Shaping a minibinder for a PC4-like domain

The target was a protein from Planctomycetota containing a transcriptional coactivator p15 (PC4) C-terminal domain. Its site consisted of a helical face beside a few strand residues and a loop.

Target sequence: MPRRKRMDSSENTQPEAEFRINGVKAVVWKNDTRNGHMFNTILVRVYKDTEDEWKETHSLGRDDLLAAGKVLDEAHSFILGEERKARSAE

Starting binder, 89 residues: MSEEELALVDEFIAAHSALKANPNDKELLTKAAETALKVYDATGDENVLQSFLVTLVIVLKSGDPELEEKMLKQNREVIKKVEARRAAS

Predicted starting complex, target first:
Amino acid sequence: MPRRKRMDSSENTQPEAEFRINGVKAVVWKNDTRNGHMFNTILVRVYKDTEDEWKETHSLGRDDLLAAGKVLDEAHSFILGEERKARSAE
Amino acid sequence: MSEEELALVDEFIAAHSALKANPNDKELLTKAAETALKVYDATGDENVLQSFLVTLVIVLKSGDPELEEKMLKQNREVIKKVEARRAAS
């Protein structure tokens, strides 16, 4: 059975980090570039739909706003820590 | 709503319309974030903070360390303001 391999062996197949408060999460991905690597953070809210399936949305309600701000701050602190570790290895 | 508050809302609408036309322009991102925060400061309307968070996500992808640090500092400040207002109500 032919299987679609993960696209591009240099791409990540799982996130570097994930920070979640309730249904709101910030997911950090690392992508390799010509000049090293770049971190990307995405912000989503997870919920169950009417058929009990987990879904993601970029739409946030009033009660999600503090969680969103906090998980984004945590994601950035993680990235700075990763960049500091890379510099200290020299 | 006061005339001052209506003017801030008009500035916010204009800034986000401009940003929609040029979504990755750093000056427009900064302006859009600032106008959203001004409306929040004046009115307590948390709906504008969704727009601030959208601009923050875009800024965090930009790779511009000064802009990222500035926006995250604003994010920490707005979190404190929201917590304080919710606690007072």

The binder's third and fourth helices lay against the target's helical stretch from Arg62 to Leu80, near its strand residues Met38 to Leu43 and loop residue Leu60. All structures were computed, and every verdict on binding came from a prediction about the interface, with nothing measured. Each design added mutations to the best binder so far, called the working design.

Design 1. K61S replaced a third-helix lysine that only grazed target Asn40 and Thr41. The prediction was that, should this mutation be made, recognition of the target would improve greatly. Ser61 hydrogen-bonded to target Asn40 and the backbone of Thr41, and binder Leu60 began packing on that threonine. A short hydroxyl side chain probably suited the strand better than a long, flexible lysine. This became the working design.

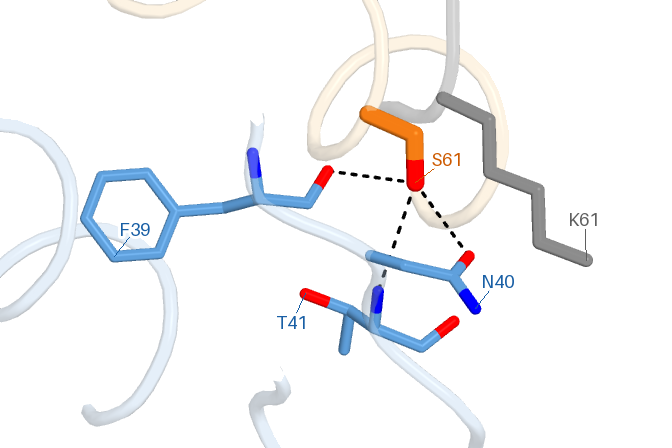
K61S beside target Phe39, Asn40 and Thr41, with the old side chain gray, the new one orange and target residues blue. Throughout, dashed lines are the polar contacts of just the one model drawn; the text counts only contacts that most of the models share.

Design 2. E46M/P65T/I79G altered Glu46, which packed on target Arg62; Pro65, which brushed target Leu80, Glu83 and Arg87; and Ile79, which rested on target Gly69 and Lys70. The predicted consequence for complex formation was a large loss, with no reliable placement of the binder. Glycine removes packing surface and destabilizes helices, making I79G a plausible but unproven cause.

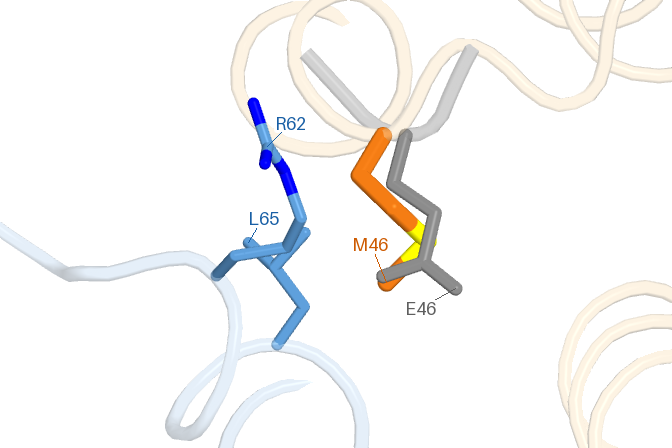
E46M laid onto the working design's pose, near target Arg62 and Leu65.

Design 3. E46I/N47Q/P65V revisited Glu46, against target Arg62, and the lightly touching Pro65, and also changed Asn47, which had no lasting contact. Relative to the working design, it was predicted to bind about the same. Ile46 packed on target Arg62 and Leu65, Val65 met target Glu83, and binder Asp45 formed a salt bridge with Arg62. Two hydrogen bonds to the target backbone disappeared, perhaps offsetting those gains. The mutations were not kept.

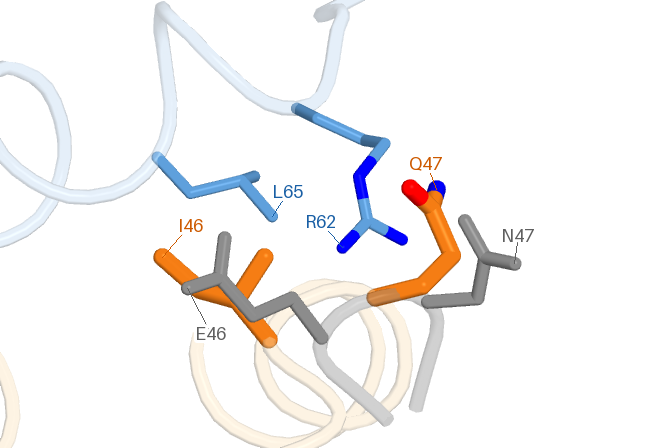
E46I and N47Q near target Arg62 and Leu65.

Design 4. R76Y replaced a fourth-helix arginine that packed and formed a salt bridge with target Asp73 and hydrogen-bonded to target Ser77. The mutation made predicted binding much weaker, and the complex could not be modelled with confidence. Tyrosine is neutral and rigid, so it likely could not replace the arginine's pairing with the aspartate.

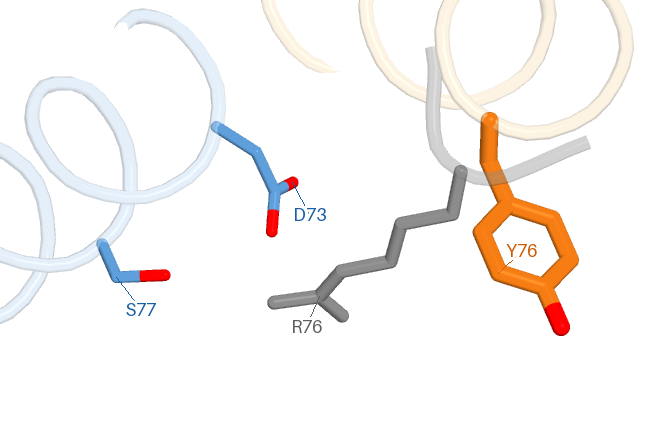
R76Y with target Asp73 and Ser77.

Design 5. R76H changed the same partner of target Asp73 and Ser77. The variant was predicted to underperform the working design, though less severely than the tyrosine variant. His76 made a hydrogen bond to Asp73, but the salt bridge and the link to Ser77 were gone. A shorter, mostly uncharged side chain apparently did only part of the job, so Arg76 stayed.

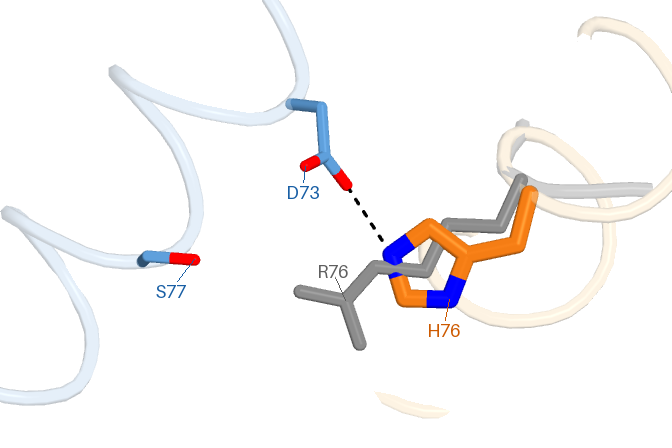
R76H with target Asp73 and Ser77.

Design 6. Q50V/V57A changed Gln50, which hydrogen-bonded to the backbone of target Leu60, and Val57, which packed on target Leu43 and Leu72. The prediction flagged the pair as probably far looser than the working design. Val50 only skimmed target Leu60 and Leu65, Ala57 hardly reached target Thr41 and Leu72, and binder Arg76 lost some contacts. This design could not separate the two mutations' effects.

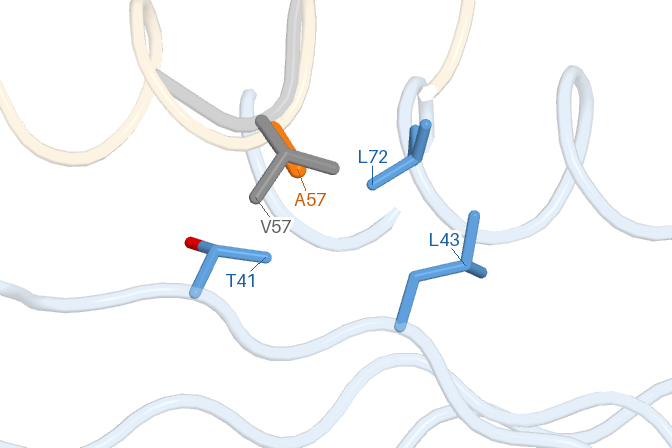
V57A near target Thr41, Leu43 and Leu72.

Design 7. E46N/L53F/R76S altered the binder's contacts with target Arg62, Ala68 and the Asp73/Ser77 pair, respectively. With these mutations, recognition was expected to deteriorate sharply. No dependable complex emerged. Losing Arg76 had already proved costly in the predictions, and phenylalanine may have crowded the helical face, but neither explanation was isolated here.

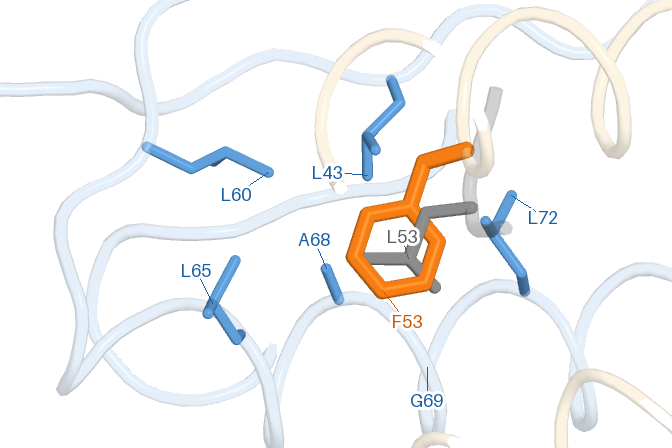
L53F among target Leu43, Leu60, Leu65, Ala68 and Leu72.

Design 8. L56F/E68A changed Leu56, which packed on target Leu72, and Glu68, which packed and made a backbone hydrogen bond with target His76 while lying near target Glu83. The computed effect on complex formation was a gain. Phe56 still covered Leu72, Ala68 touched His76 only lightly, and binder Asn75 regained packing on target Gly69. Relief of repulsion between the glutamates, a broader nonpolar side chain, or both may have helped. Both mutations entered the working design.

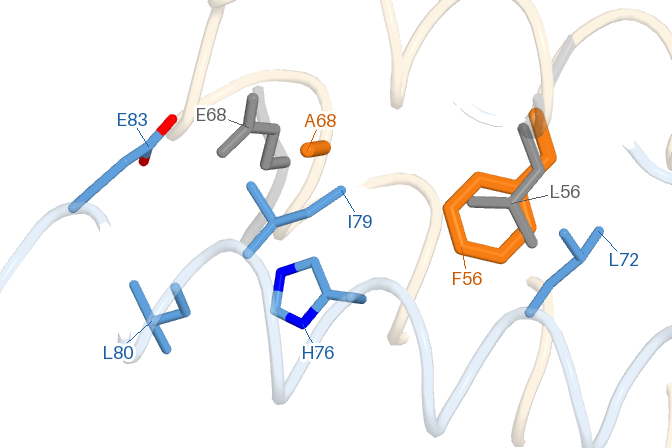
E68A and L56F with target Leu72, His76, Ile79, Leu80 and Glu83.

Design 9. Q50V/V57A/E83K repeated the mutations facing target Leu60, Leu43 and Leu72, and reversed the charge of binder Glu83, which packed on target Leu66 and paired with target Lys70. Compared with the working design, it was expected to bind much worse, and its position on the target was uncertain. Lysine facing lysine should repel, although the other two mutations had already fared badly without it.

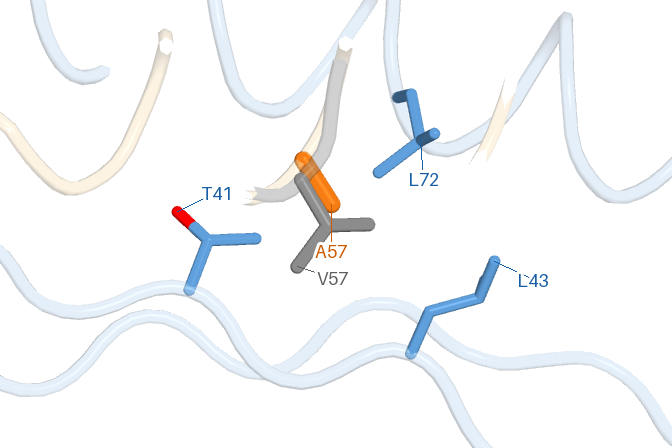
V57A laid onto the working design's pose, near target Thr41, Leu43 and Leu72.

Design 10. S62T added a methyl group to a third-helix serine that scarcely touched target Met38. It made modelled binding weaker. Thr62 had no persistent contact, while binder Leu53 gained one with target Leu65, so the contacts did not explain the decline. Threonine's branching may have disturbed the helix beside Ser61.

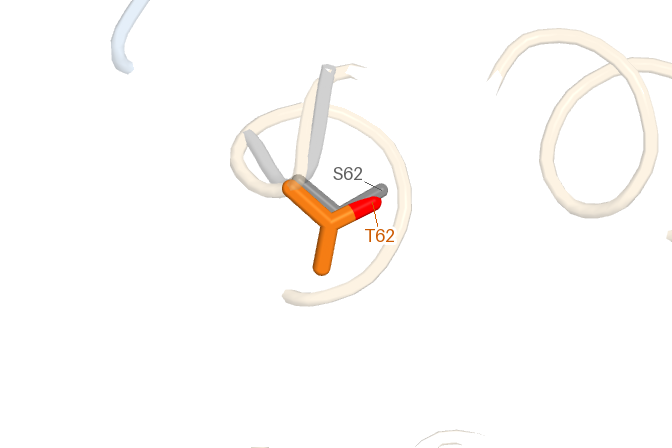
S62T, with no target residue close enough to be drawn.

Design 11. L6E/S62T combined the same mutation near target Met38 with one at Leu6, a first-helix residue outside the interface. This variant was also predicted to trail the working design. Neither new residue held a contact with the target. The result resembled S62T alone, suggesting that L6E offered no rescue.

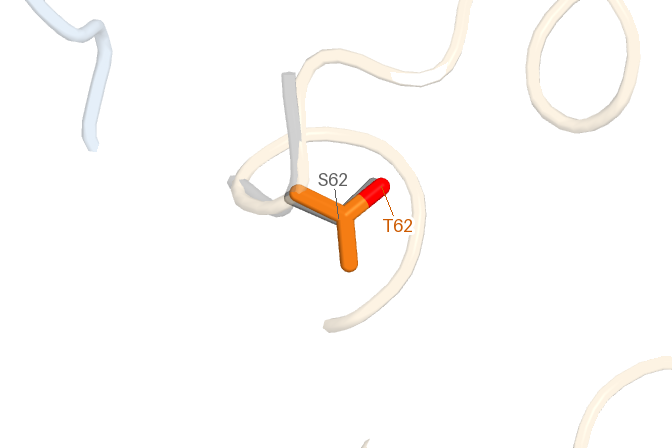
S62T in the L6E/S62T variant, with no target residue near enough to be drawn.

Design 12. Q50V alone replaced the glutamine bonded to the backbone of target Leu60. Its computed binding was marked as much looser, with no trustworthy arrangement on the target. This mutation was therefore enough to account for the losses in designs 6 and 9. Valine is nonpolar and branches close to the backbone, which may have suited neither its own helix nor the target's loop.

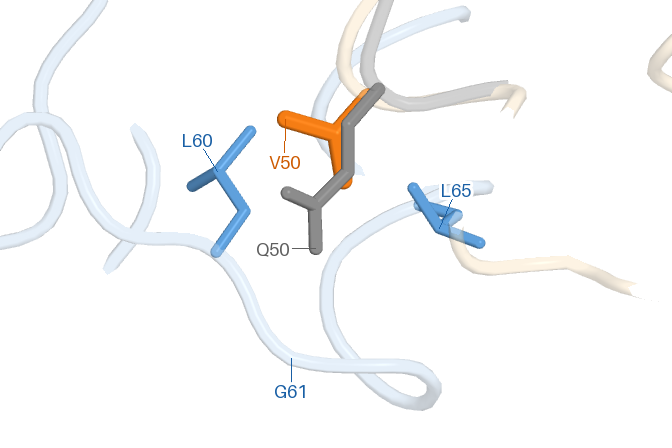
Q50V near target Leu60, Gly61 and Leu65.

Design 13. Q50V/V54T/S62T changed Gln50 at the target's Leu60 backbone, Val54 with no stable contact, and Ser62 near target Met38. Were all three made, the prediction went, recognition would deteriorate greatly. Val50 made only glancing contact with target Leu60 and Leu65, neither threonine engaged, and binder Arg86 left target Leu66. Two of these mutations had been unfavorable alone, so little could be learned about V54T.

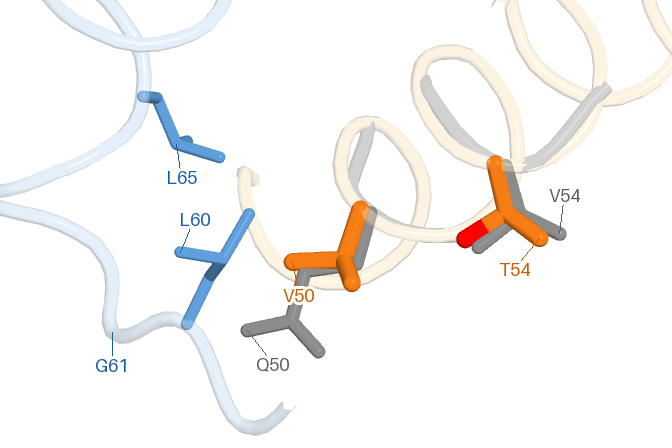
Q50V and V54T near target Leu60, Gly61 and Leu65.

Design 14. E46K/S62N replaced Glu46, then packed on target Arg62 and Leu65, and Ser62, at the fringe of target Met38. For complex formation, the predicted result was a large loss, and the binder found no convincing position. Lysine would put positive charge beside Arg62, a likely penalty, though S62N could have contributed.

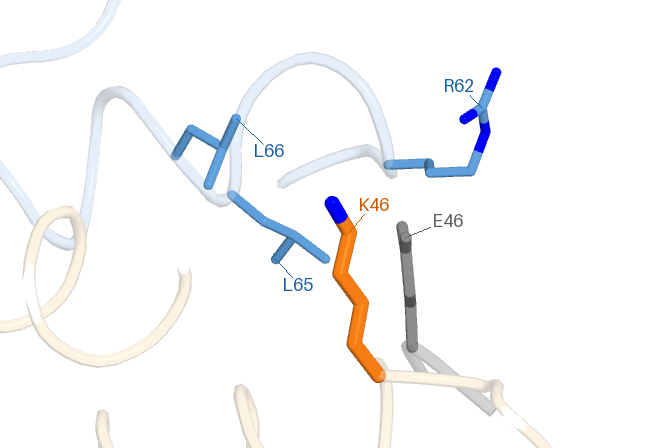
E46K laid onto the working design's pose, near target Arg62, Leu65 and Leu66.

Design 15. F56Y/L60F enlarged binder Phe56, on target Leu72, and binder Leu60, on target Thr41, Leu72 and His76. Relative to the working design, the variant was predicted to bind worse. Tyr56 added a hydrogen bond to target His76 and Phe60 reached target Ile79, but binder Gln50 lost its hydrogen bond and Val57 left target Leu43. The extra bulk may have shifted the helix, trading existing contacts for new ones.

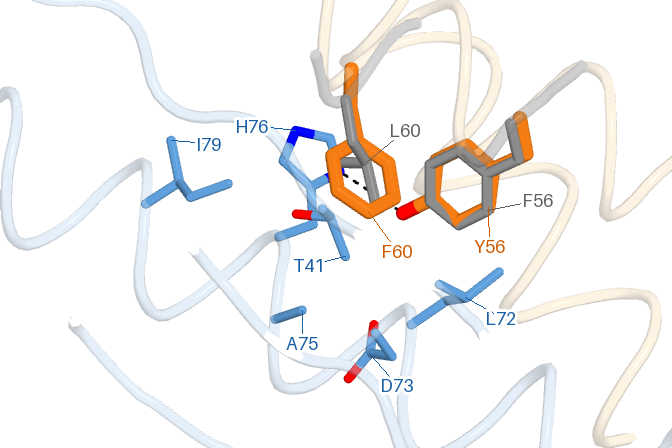
L60F and F56Y with target Thr41, Leu72, His76 and Ile79.

Design 16. Q50S/V57S/L72R changed Gln50, bonded to the target's Leu60 backbone; Val57, on target Leu43 and Leu72; and binder Leu72, on target Asp73 and His76. Together they made predicted binding stronger. Arg72 formed a salt bridge with Asp73, hydrogen-bonded to its backbone and to target Ser77, and packed on His76. Both serines made only faint contacts, while binder Leu49 and Leu53 gained packing on target Leu65. Arg72 offered the most visible explanation, but was never tested alone. Gln50's hydrogen bond was evidently dispensable here, suggesting that valine's own shape or chemistry had mattered earlier. All three mutations joined the working design.

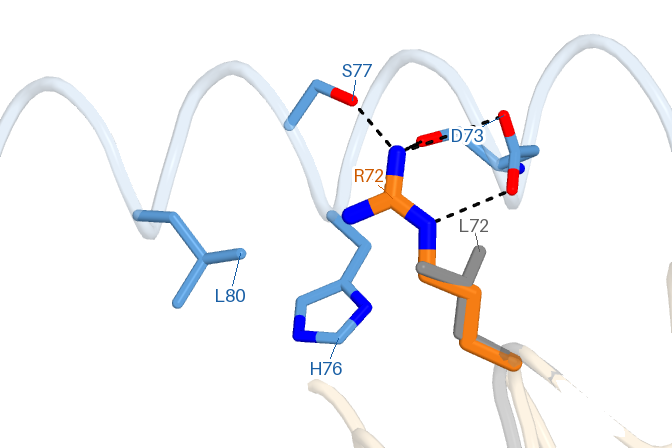
L72R with target Asp73, His76, Ser77 and Leu80.

Design 17. L49K/E69M/E83D altered Leu49, on target Leu65; Glu69, just brushing target His76; and binder Glu83, against target Leu66 and Lys70. The variant was predicted to fall far below the working design, and no credible complex was obtained. Lysine would bring charge to a nonpolar patch, and aspartate might be too short to reach Lys70, but the individual effects remained unknown.

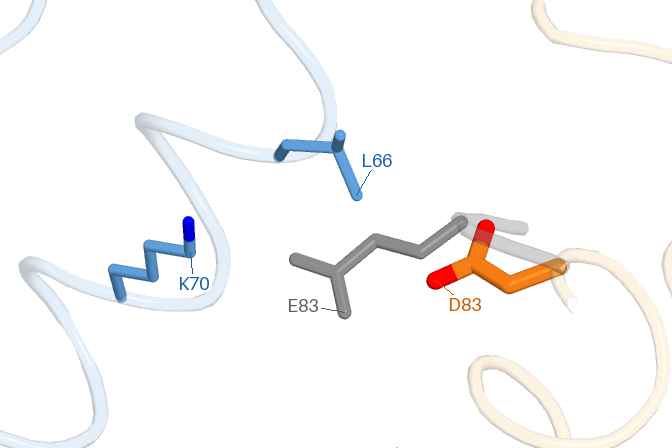
E83D laid onto the working design's pose, near target Leu66 and Lys70.

Design 18. L53I/I79V changed Leu53, nestled among target Leu60, Leu65, Ala68 and Leu72, and Ile79, on target Gly69 and Lys70. Its modelled binding was flagged as far looser than the working design's. Ile53 retained only Ala68, and Val79 packed on target Leu66 in place of its former partners. Although both mutations were conservative, the altered branching and shorter reach likely spoiled a close fit. Neither was kept.

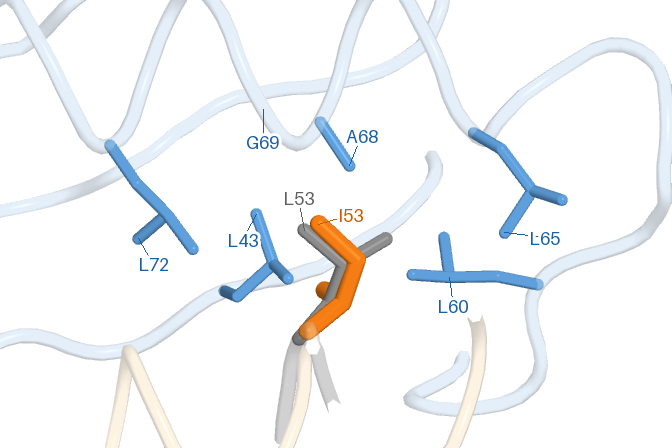
L53I among target Leu43, Leu60, Leu65, Ala68 and Leu72.

The best overall was design 16, carrying Q50S/L56F/V57S/K61S/E68A/L72R. It had a confidently modelled interface and was predicted to bind far better than the starting binder.

Final sequence: MSEEELALVDEFIAAHSALKANPNDKELLTKAAETALKVYDATGDENVLSSFLVTFSIVLSSGDPELAEKMRKQNREVIKKVEARRAAS

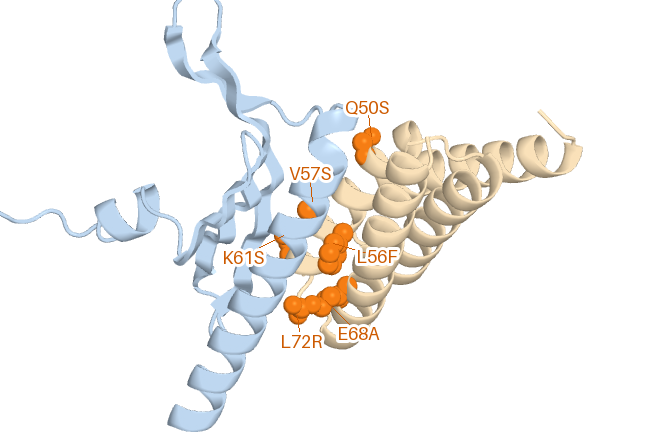
The final complex, with the target pale blue, the binder pale orange and side chains that differ from the start shown as orange spheres.

For this target, the predictions favored a nonpolar center with well-matched polar edges. On the binder's third helix, Leu49, Leu53, Phe56 and Leu60 covered a surface formed largely by target Leu65, Ala68 and Leu72. On the fourth, Ile79 and Val82 met target Gly69, Lys70 and Leu66. Designs that reshaped Leu53 and Ile79, or enlarged Phe56 and Leu60 together, fared worse in the predictions.

At the edges, the clearest single gain came from a small hydrogen-bonding serine at binder position 61, facing target Asn40 and Thr41. The predictions also favored arginines at binder positions 72 and 76 for target Asp73, glutamate at 83 for target Lys70, and a small neutral residue at 68, though only 76 was tested alone. Position 46 accepted glutamate or, alongside other mutations, isoleucine. The choices the predictions most clearly disfavored were valine at 50, threonine at 62 and tyrosine or histidine at 76; lysine at 46, 49 or 83 was suspect on evidence from combined mutations only.